# Designing a minibinder against a KRR1 KH domain-containing protein

The target is the KRR1 small subunit processome component second KH domain-containing protein from uncultured marine thaumarchaeote AD1000_33_B07.

Target sequence: MSDALPFKAMEIVTAIGRGFSPKKALMLLEEDNVLHIIDLHEFVGKSTDQMERIKGRIIGENGKARTNMENLTNTSISVYGKTVSIIGSTNKLKNVIDAISSLSSGSMHGSVYSKLEAVRRREKLDKLQLWENQDVF

Starting binder: SEEAYEAEKARLVEQAREFKAEFVAAFRAAGDEDQAERIAAFYDVMKMFIEKGLIGESGLEMVRDELEGPLEDELQ

Predicted complex (target, then binder):
């Protein structure tokens, strides 16, 4: 417990620096949650105009794109400065990273949401099937 | 002693309050009111960490280091 907790405390500080509210940053105290930071220059290089366009696509009108992705993946997402940061479990992080990459490449928002929804549905079914197939002690 | 341990925690909490005031002012001066408000609210988290023994003197210095990068980016 004490070995991991100081590391978690510093992750929480880093999350505040990347624009998460304290409430969302505290989600990192949950054992399965980690912080992942994406440098948006990886998608657009040094273009200021392209940076603002990509940020706008990720946030969406009234923040709706970000909120939809958060809900579909059970993650928290912060677009701040030159980064997009994600708090969530490791398997969910991959789904969000793929979604952000797709939006940055110009994919339609509806297509990204449909893919995330399909992944979420598949994960729920796999979980139920694992429970039904679990051996007895 | 337990009295010395509690006094050290109180000192660190006051130091954290000073860090909050410094960075809130800095982000407001940079025009980022939303981040200033997030840092102001973060003080309660820092106080909790200090009271639980999760952050000491060196931990508070690391807090400063983690916030200075985003602040420098905001000013540039």
């Amino acid at each position: 417990m004490s070995d991991a907790l100081p590391f978690k405390a510093m992750e929480i500080v880093t999350a505040i620096g990347r624009g998460f509210s304290p409430k969302k940053a505290l989600m990192l105290l949950e054992e399965d949650n980690v912080l992942h930071i994406i440098d948006l220059h990886e998608f657009v290089g040094k273009s200021t105009d392209q940076m603002e366009r990509i940020k706008g696509r990720i946030i969406g009108e009234n923040g709706k794109a970000r909120t939809n992705m958060e809900n579909l993946t059970n993650t928290s997402i912060s677009v701040y400065g030159k980064t997009v940061s994600i708090i969530g479990s490791t398997n969910k992080l991959k789904n969000v990273i793929d979604a952000i990459s797709s939006l940055s490449s110009g994919s339609m928002h509806g297509s990204v949401y449909s893919k995330l929804e399909a992944v979420r549905r598949r994960e729920k079914l796999d979980k139920l099937q694992l429970w039904e197939n679990q051996d007895v002690f | 002693s337990e009295e010395a341990y509690e006094a050290e925690k109180a000192r660190l909490v006051e130091q954290a309050r000073e860090f909050k005031a410094e960075f809130v002012a800095a982000f407001r001066a940079a025009g980022d009111e939303d981040q200033a408000e997030r840092i102001a609210a973060f003080y309660d988290v820092m106080k909790m960490f200090i009271e639980k023994g999760l952050i000491g003197e060196s931990g508070l210095e690391m807090v400063r280091d983690e916030l200075e990068g985003p602040l420098e980016d905001e000013l540039q």

Every structure and binding outcome here is predicted from computer models, not measured.

## p.Phe19Val, p.Ala30Leu and p.Gln35Asp

The starting binder is our baseline. Its Gln35, in helix 2, hydrogen-bonds to the target's Ile16 backbone and rests against Tyr80, while Phe19 and Ala30 in helix 1 make no steady contact. How should this mutant compare?

Binding is likely much impaired, and no reliable pose emerges. Aspartate is shorter than glutamine and lacks its hydrogen-bond donor, though the helix 1 changes may also disturb the fold.

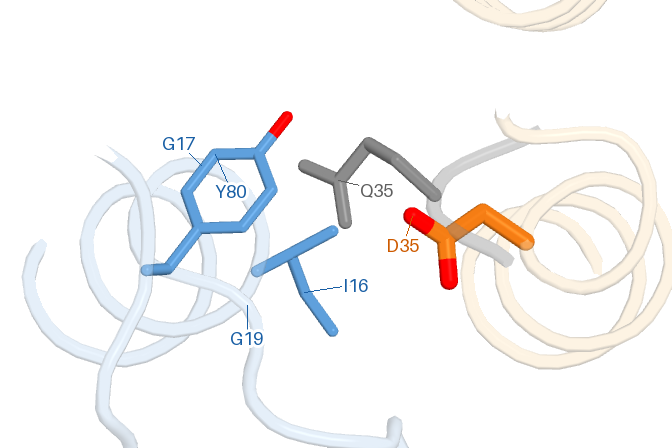
The p.Gln35Asp change overlaid on the baseline pose near target Ile16, Gly17 and Tyr80, with the old side chain gray, the new one orange and target residues blue. In every panel, a dashed line is a polar contact in that particular model; the description keeps to bonds found in a majority of the models.

## p.Arg38Glu, p.Phe49His and p.Leu67Tyr

In binder helix 2, Arg38 hydrogen-bonds to the target's Gly19 backbone and Phe49 covers target Ala9 and Ile12. Leu67 in helix 3 grazes target Gly17. Is affinity gained or lost?

Predicted affinity falls sharply, leaving the pose uncertain. Glutamate cannot donate to a backbone carbonyl, and histidine may be too polar for the greasy patch.

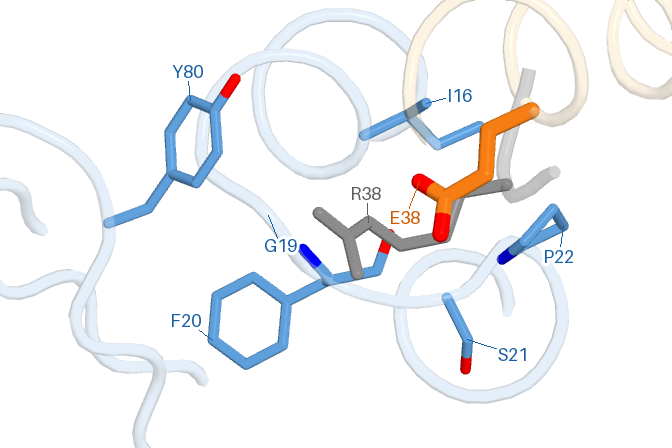
The p.Arg38Glu change near target Gly19, Phe20 and Ser21.

## p.Gln35Asn and p.Asp73Gln

Binder Gln35 bonds to the target backbone, while Asp73 in helix 3 only brushes target Arg18. Would this pair be a gain or a loss?

A large predicted loss, with no dependable pose. Asparagine keeps the amide but may not reach, and removing a negative charge near Arg18 could also matter.

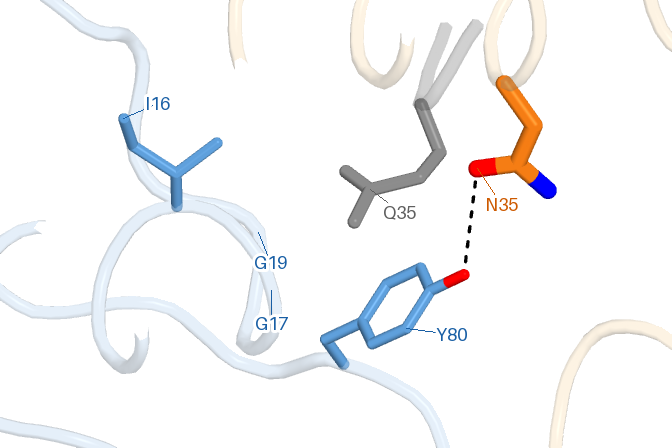
The p.Gln35Asn change near target Ile16, Gly17 and Tyr80.

## p.Arg38Trp and p.Ala41Trp

Binder Arg38 lies along target Gly19 to Ser21, and Ala41, a turn further on, touches target Pro22. Is this mutant a stronger binder?

No, it is predicted to be far weaker, and its placement is unresolved. Two bulky rings may hold helix 2 off the target.

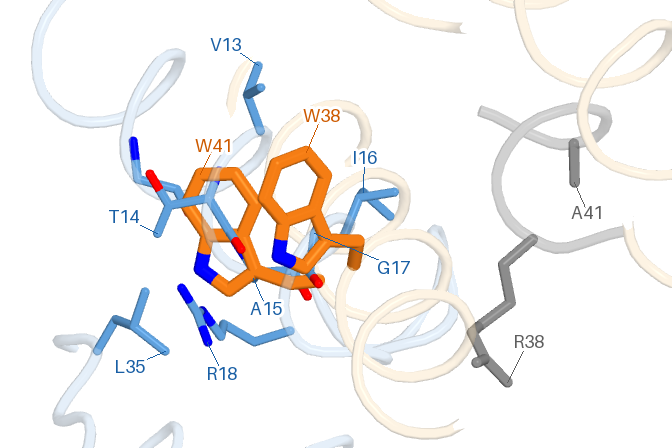
The p.Arg38Trp and p.Ala41Trp changes overlaid on the baseline pose near target Ile16, Gly17 and Arg18.

## p.Asp32Asn and p.Phe42Tyr

The binder's loop residue Asp32 hydrogen-bonds to target Tyr80, and Phe42 in helix 2 sits on target Val13 and Ile16. What should we expect?

Binding is likely far poorer, without a settled pose. The added hydroxyl may not fit, or neutral asparagine may hold Tyr80 less well.

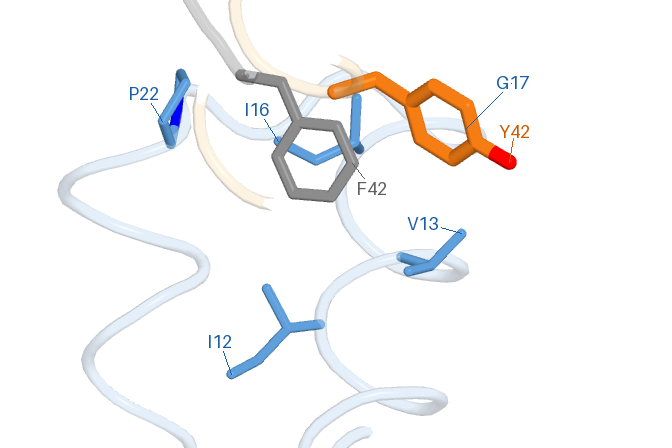
The p.Phe42Tyr change overlaid on the baseline pose near target Val13 and Ile16.

## p.Phe42Val and p.Ile55Phe

Binder Phe42 covers target Val13 and Ile16, while Ile55, in a loop, skims target Ala9. Does affinity rise or fall?

It falls steeply in the prediction, and no convincing complex forms. Valine could leave a gap, while the new ring could crowd the loop.

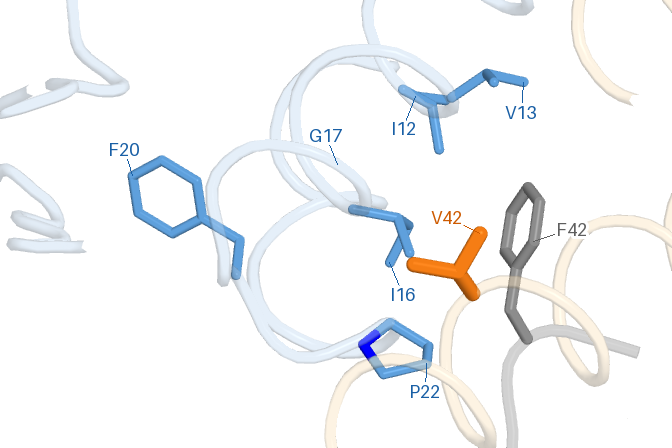
The p.Phe42Val change overlaid on the baseline pose near target Val13 and Ile16.

## p.Phe49Tyr and p.Glu74Asp

Binder Phe49 rests on target Ala9 and Ile12, and Glu74 in helix 3 just reaches target Tyr80. Gain or loss?

A heavy predicted loss, with the pose in doubt. A hydroxyl against nonpolar side chains may be costly, although the shortened acid is not cleared.

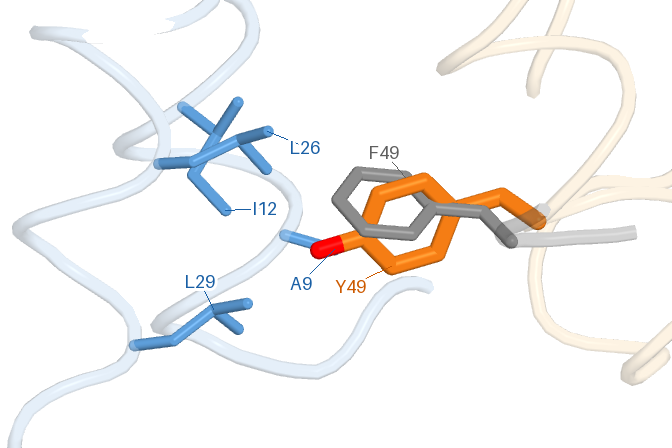
The p.Phe49Tyr change near target Ala9 and Ile12.

## p.Gln35His, p.Leu54Phe and p.Glu66Arg

Binder Gln35 bonds to the target's Ile16 backbone, loop residue Leu54 touches target Leu5, and Glu66 in helix 3 hydrogen-bonds to target Thr14. Does this mutant bind more strongly?

No, far more weakly by prediction, and it finds no trustworthy pose. Any change could be responsible, including the positive charge introduced near target Arg18.

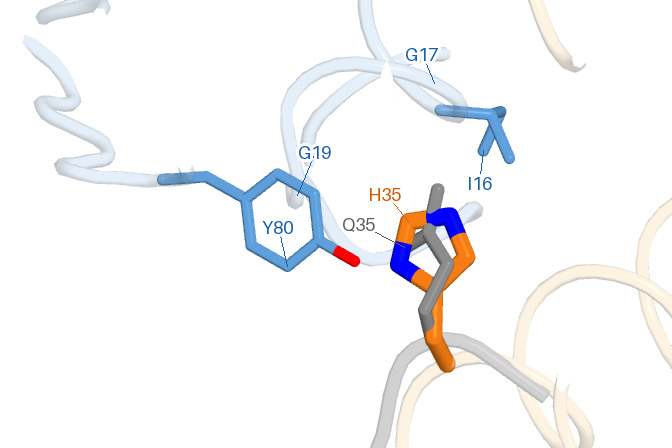
The p.Gln35His change near target Ile16, Gly17 and Tyr80.

## p.Phe27Asn and p.Phe49Tyr

Binder Phe27 in helix 1 grazes target Tyr80, while Phe49 covers target Ala9 and Ile12. Where should this mutant stand against the baseline?

Likely far below it, with no reliable pose. Tyr49 now appears in two poor mutants, which suggests an unwelcome hydroxyl, but losing Phe27 could also loosen the binder's core.

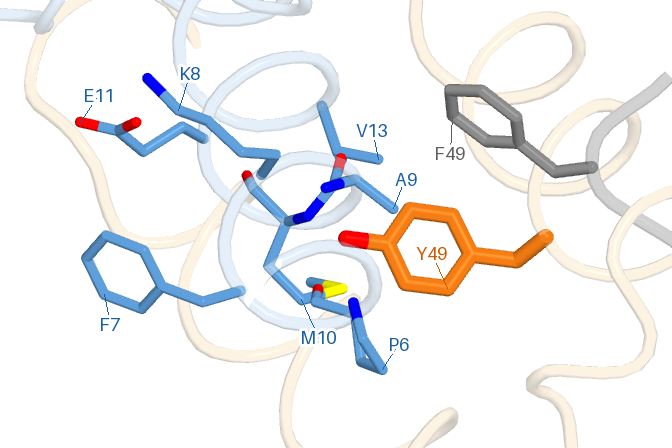
The p.Phe49Tyr change overlaid on the baseline pose near target Ala9 and Val13.

## p.Val45Leu and p.Pro70Asp

Binder Val45 in helix 2 touches target Leu26, and Pro70 in helix 3 lies against target Gly17. Is affinity gained or lost?

Predicted affinity rises greatly, and this becomes the baseline. Leu45 still touches Leu26, while Asp70 forms a salt bridge with target Arg18 and leans on Tyr80. Binder Met46 and Phe49 now meet target Val13, Gln35 shifts its bond to the Gly17 backbone, and Arg38 loses its bond to Gly19. Charge pairing and removing a proline from a helix are plausible reasons, though neither change is tested alone.

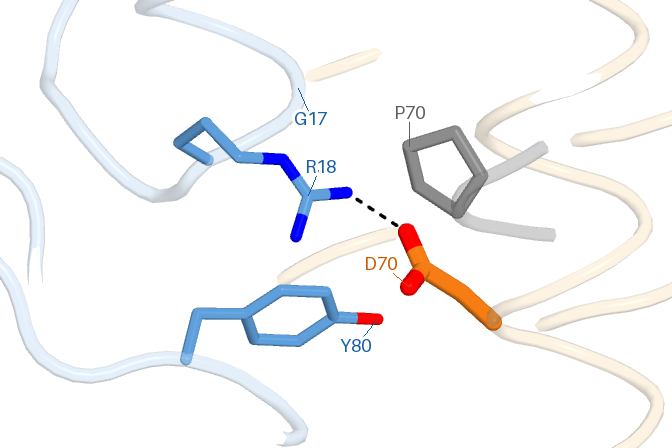
The p.Pro70Asp change near target Gly17, Arg18 and Tyr80.

## p.Gln35Glu and p.Leu54Lys

Binder Gln35 now bonds to the target's Gly17 backbone, and Leu54 nestles against target Leu5, Pro6 and Ala9. Would these changes help or hurt?

They hurt predicted binding badly, and the pose becomes unreliable. Glutamate has glutamine's length without its donor, and lysine brings charge to a nonpolar patch.

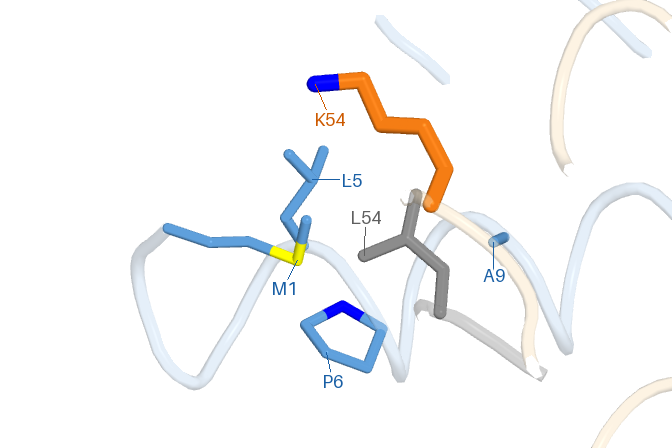
The p.Leu54Lys change near target Leu5, Pro6 and Ala9.

## p.Arg38Asn and p.Phe42Gln

Binder Arg38 rests on target Gly19, and Phe42 on target Val13 and Ile16. Is this mutant stronger?

Yes, it is predicted to be stronger, and both changes carry forward. Asn38 hydrogen-bonds to the target's Ile16 backbone. Gln42 bonds to the Val13 backbone while still lying against Val13 and Ile16, and binder Leu45 now meets Ile16. The amides probably suit exposed backbone groups near the end of this target helix.

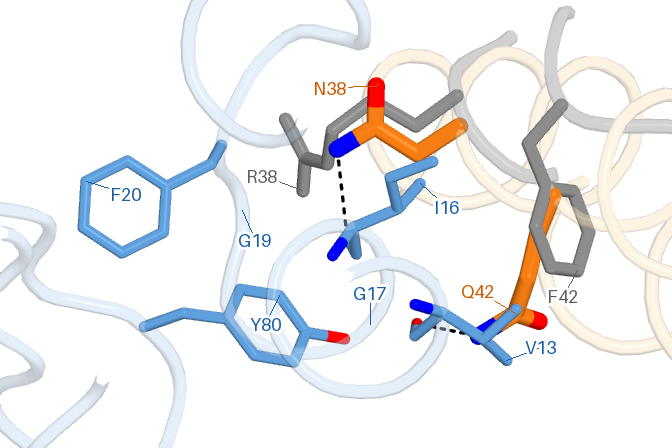
The p.Arg38Asn and p.Phe42Gln changes near target Val13, Ile16 and Gly19.

## p.Leu45Val, p.Lys47Met and p.Gly56Asp

Binder Leu45 touches target Ile16, while Lys47 in helix 2 and Gly56 in a loop have no lasting contact. How should this mutant compare?

Binding is likely improved, making it the new baseline. Val45 keeps the Ile16 contact, and Met47 and Asp56 stay off the target. Binder Asn38 adds a bond to the target's Phe20 backbone, while Asp32 loses its bond to Tyr80. The changed residues' own contacts do not explain the gain, but leucine is evidently dispensable at position 45.

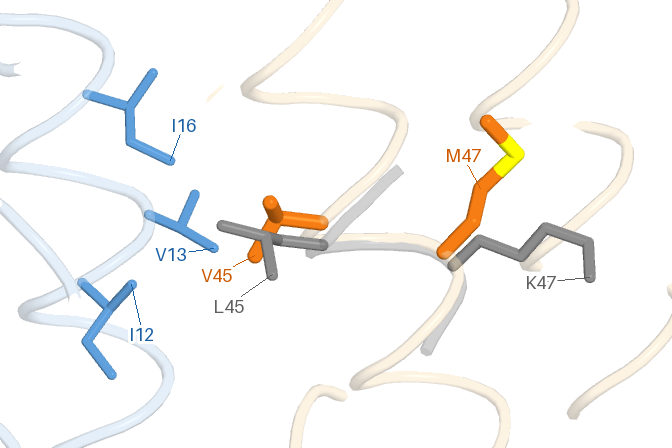
The p.Leu45Val and p.Lys47Met changes, with target Ile12, Val13 and Ile16.

## p.Phe27His and p.Leu54Trp

Binder Phe27 brushes target Tyr80, and Leu54 fits against target Leu5, Pro6 and Ala9. Does affinity go up or down?

Far down, by prediction. His27 makes no steady contact, and Trp54 keeps only Leu5. Salt bridges from binder Glu66 to target Arg18 and from Asp73 to target Lys82 also disappear. An oversized ring or a disturbed core may shift the whole binder.

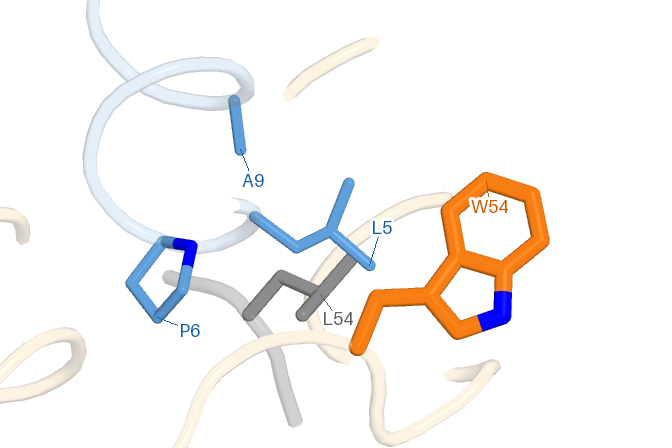
The p.Leu54Trp change near target Leu5, Pro6 and Ala9.

## p.Phe27Met and p.Gln42Lys

Binder Phe27 lies at the edge of target Tyr80, and Gln42 bonds to the target's Val13 backbone. A gain or a loss?

A large predicted loss. Met27 stays off the target, and Lys42 touches Val13 and Gly17 without the hydrogen bond. Binder Gln35 and Asn38 lose their bonds to target Gly17 and Phe20. Lysine may unsettle this network, although every mutant lacking Phe27 also fares poorly.

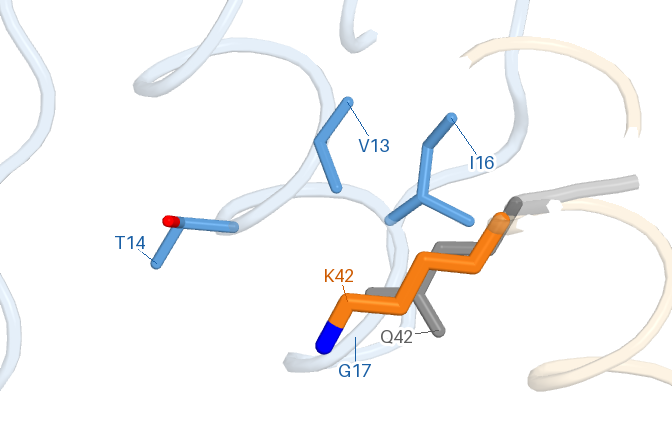
The p.Gln42Lys change near target Val13, Ile16 and Gly17.

## p.Asn38Tyr, p.Gln42Ile and p.Phe49Ile

Binder Asn38 and Gln42 bond to the target backbone, while Phe49 covers target Ala9, Ile12 and Val13. Is this a tighter binder?

No, it is predicted to be much weaker, with no credible pose. Losing both amides and shrinking the hydrophobic anchor probably removes too much support.

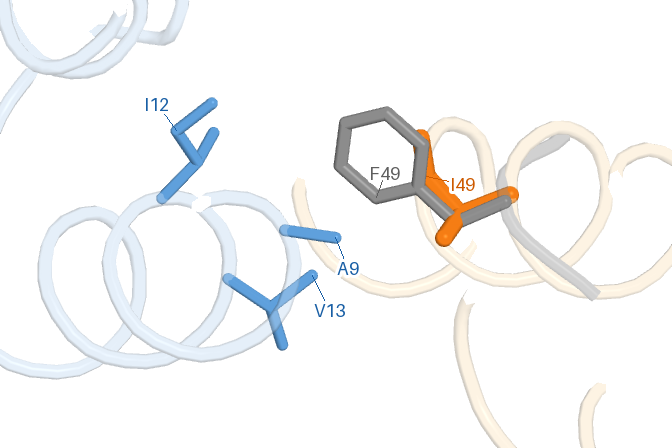
The p.Phe49Ile change overlaid on the baseline pose near target Ala9, Ile12 and Val13.

## p.Glu66Asp and p.Glu74Ile

Binder Glu66 forms a salt bridge with target Arg18, and Glu74 hydrogen-bonds to target Tyr80. What should happen to binding?

It is likely comparable, and the baseline stays. Both bonds go, but binder Asp32 regains Tyr80 and Met62 meets target Met10. These contacts may compensate, or the lost bonds may contribute little.

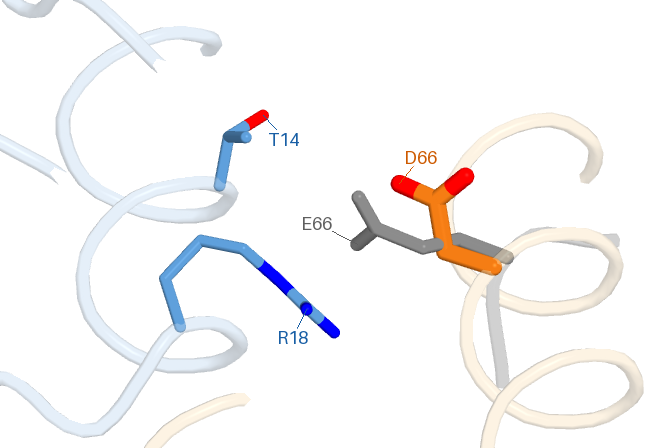
The p.Glu66Asp change near target Thr14 and Arg18.

## p.Asp32Ser and p.Asp70His

Binder Asp32 only grazes target Tyr80, while Asp70 pairs with target Arg18 and leans on Tyr80. Is affinity gained or lost?

Predicted affinity drops. Ser32 has no steady contact, His70 hardly reaches Arg18, and binder Gln35 and Asn38 lose their bonds to target Gly17 and Phe20. The missing salt bridge is the likeliest cause, though it is not isolated.

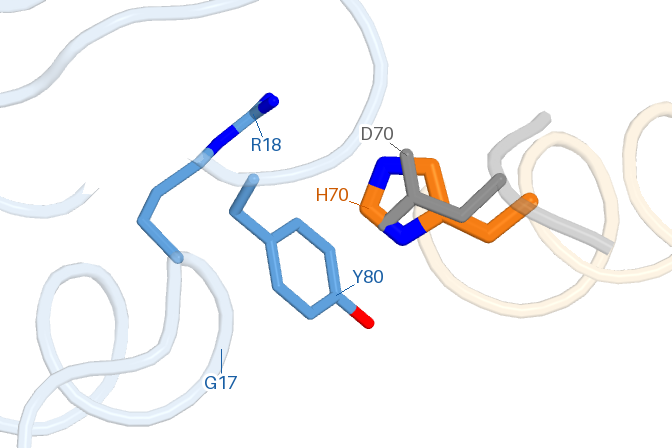
The p.Asp70His change near target Gly17, Arg18 and Tyr80.

## What the predictions favor

The best design carries p.Arg38Asn, p.Phe42Gln, p.Lys47Met, p.Gly56Asp and p.Pro70Asp. It is predicted to bind far better than the start, with a confidently modelled interface.

Final binder: SEEAYEAEKARLVEQAREFKAEFVAAFRAAGDEDQAENIAAQYDVMMMFIEKGLIDESGLEMVRDELEGDLEDELQ

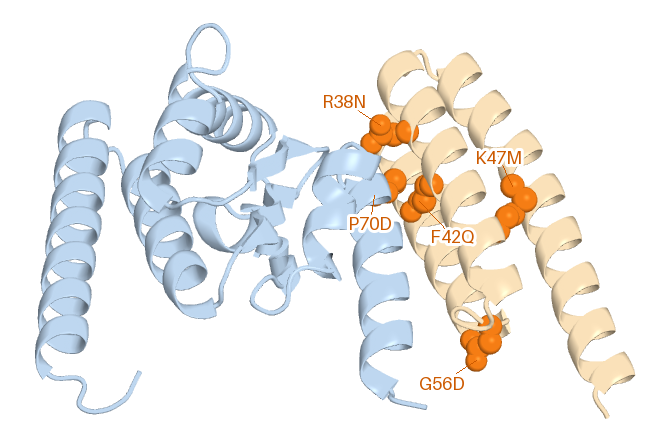
The whole final complex, with the target pale blue, the binder pale orange and side chains that differ from the start as orange spheres.

The predictions favor amides at binder positions 35, 38 and 42, as Gln, Asn and Gln, bonding to the target backbone at Val13, Ile16, Gly17 and Phe20. Beside them, binder Val45, Met46, Phe49, Leu54 and Ile55 provide nonpolar cover for the target helix from Leu5 to Ile16. On helix 3, the models favor an acid at position 70 facing target Arg18, with Asp73 pairing with target Lys82. Glu66 and Glu74 appear more negotiable.

Because changes always come in groups, the cautions are inferences. The predictions argue against replacing binder Gln35 or Phe27, placing large rings at 38 or 54, putting charge at 42 or 54, and making position 49 smaller or more polar.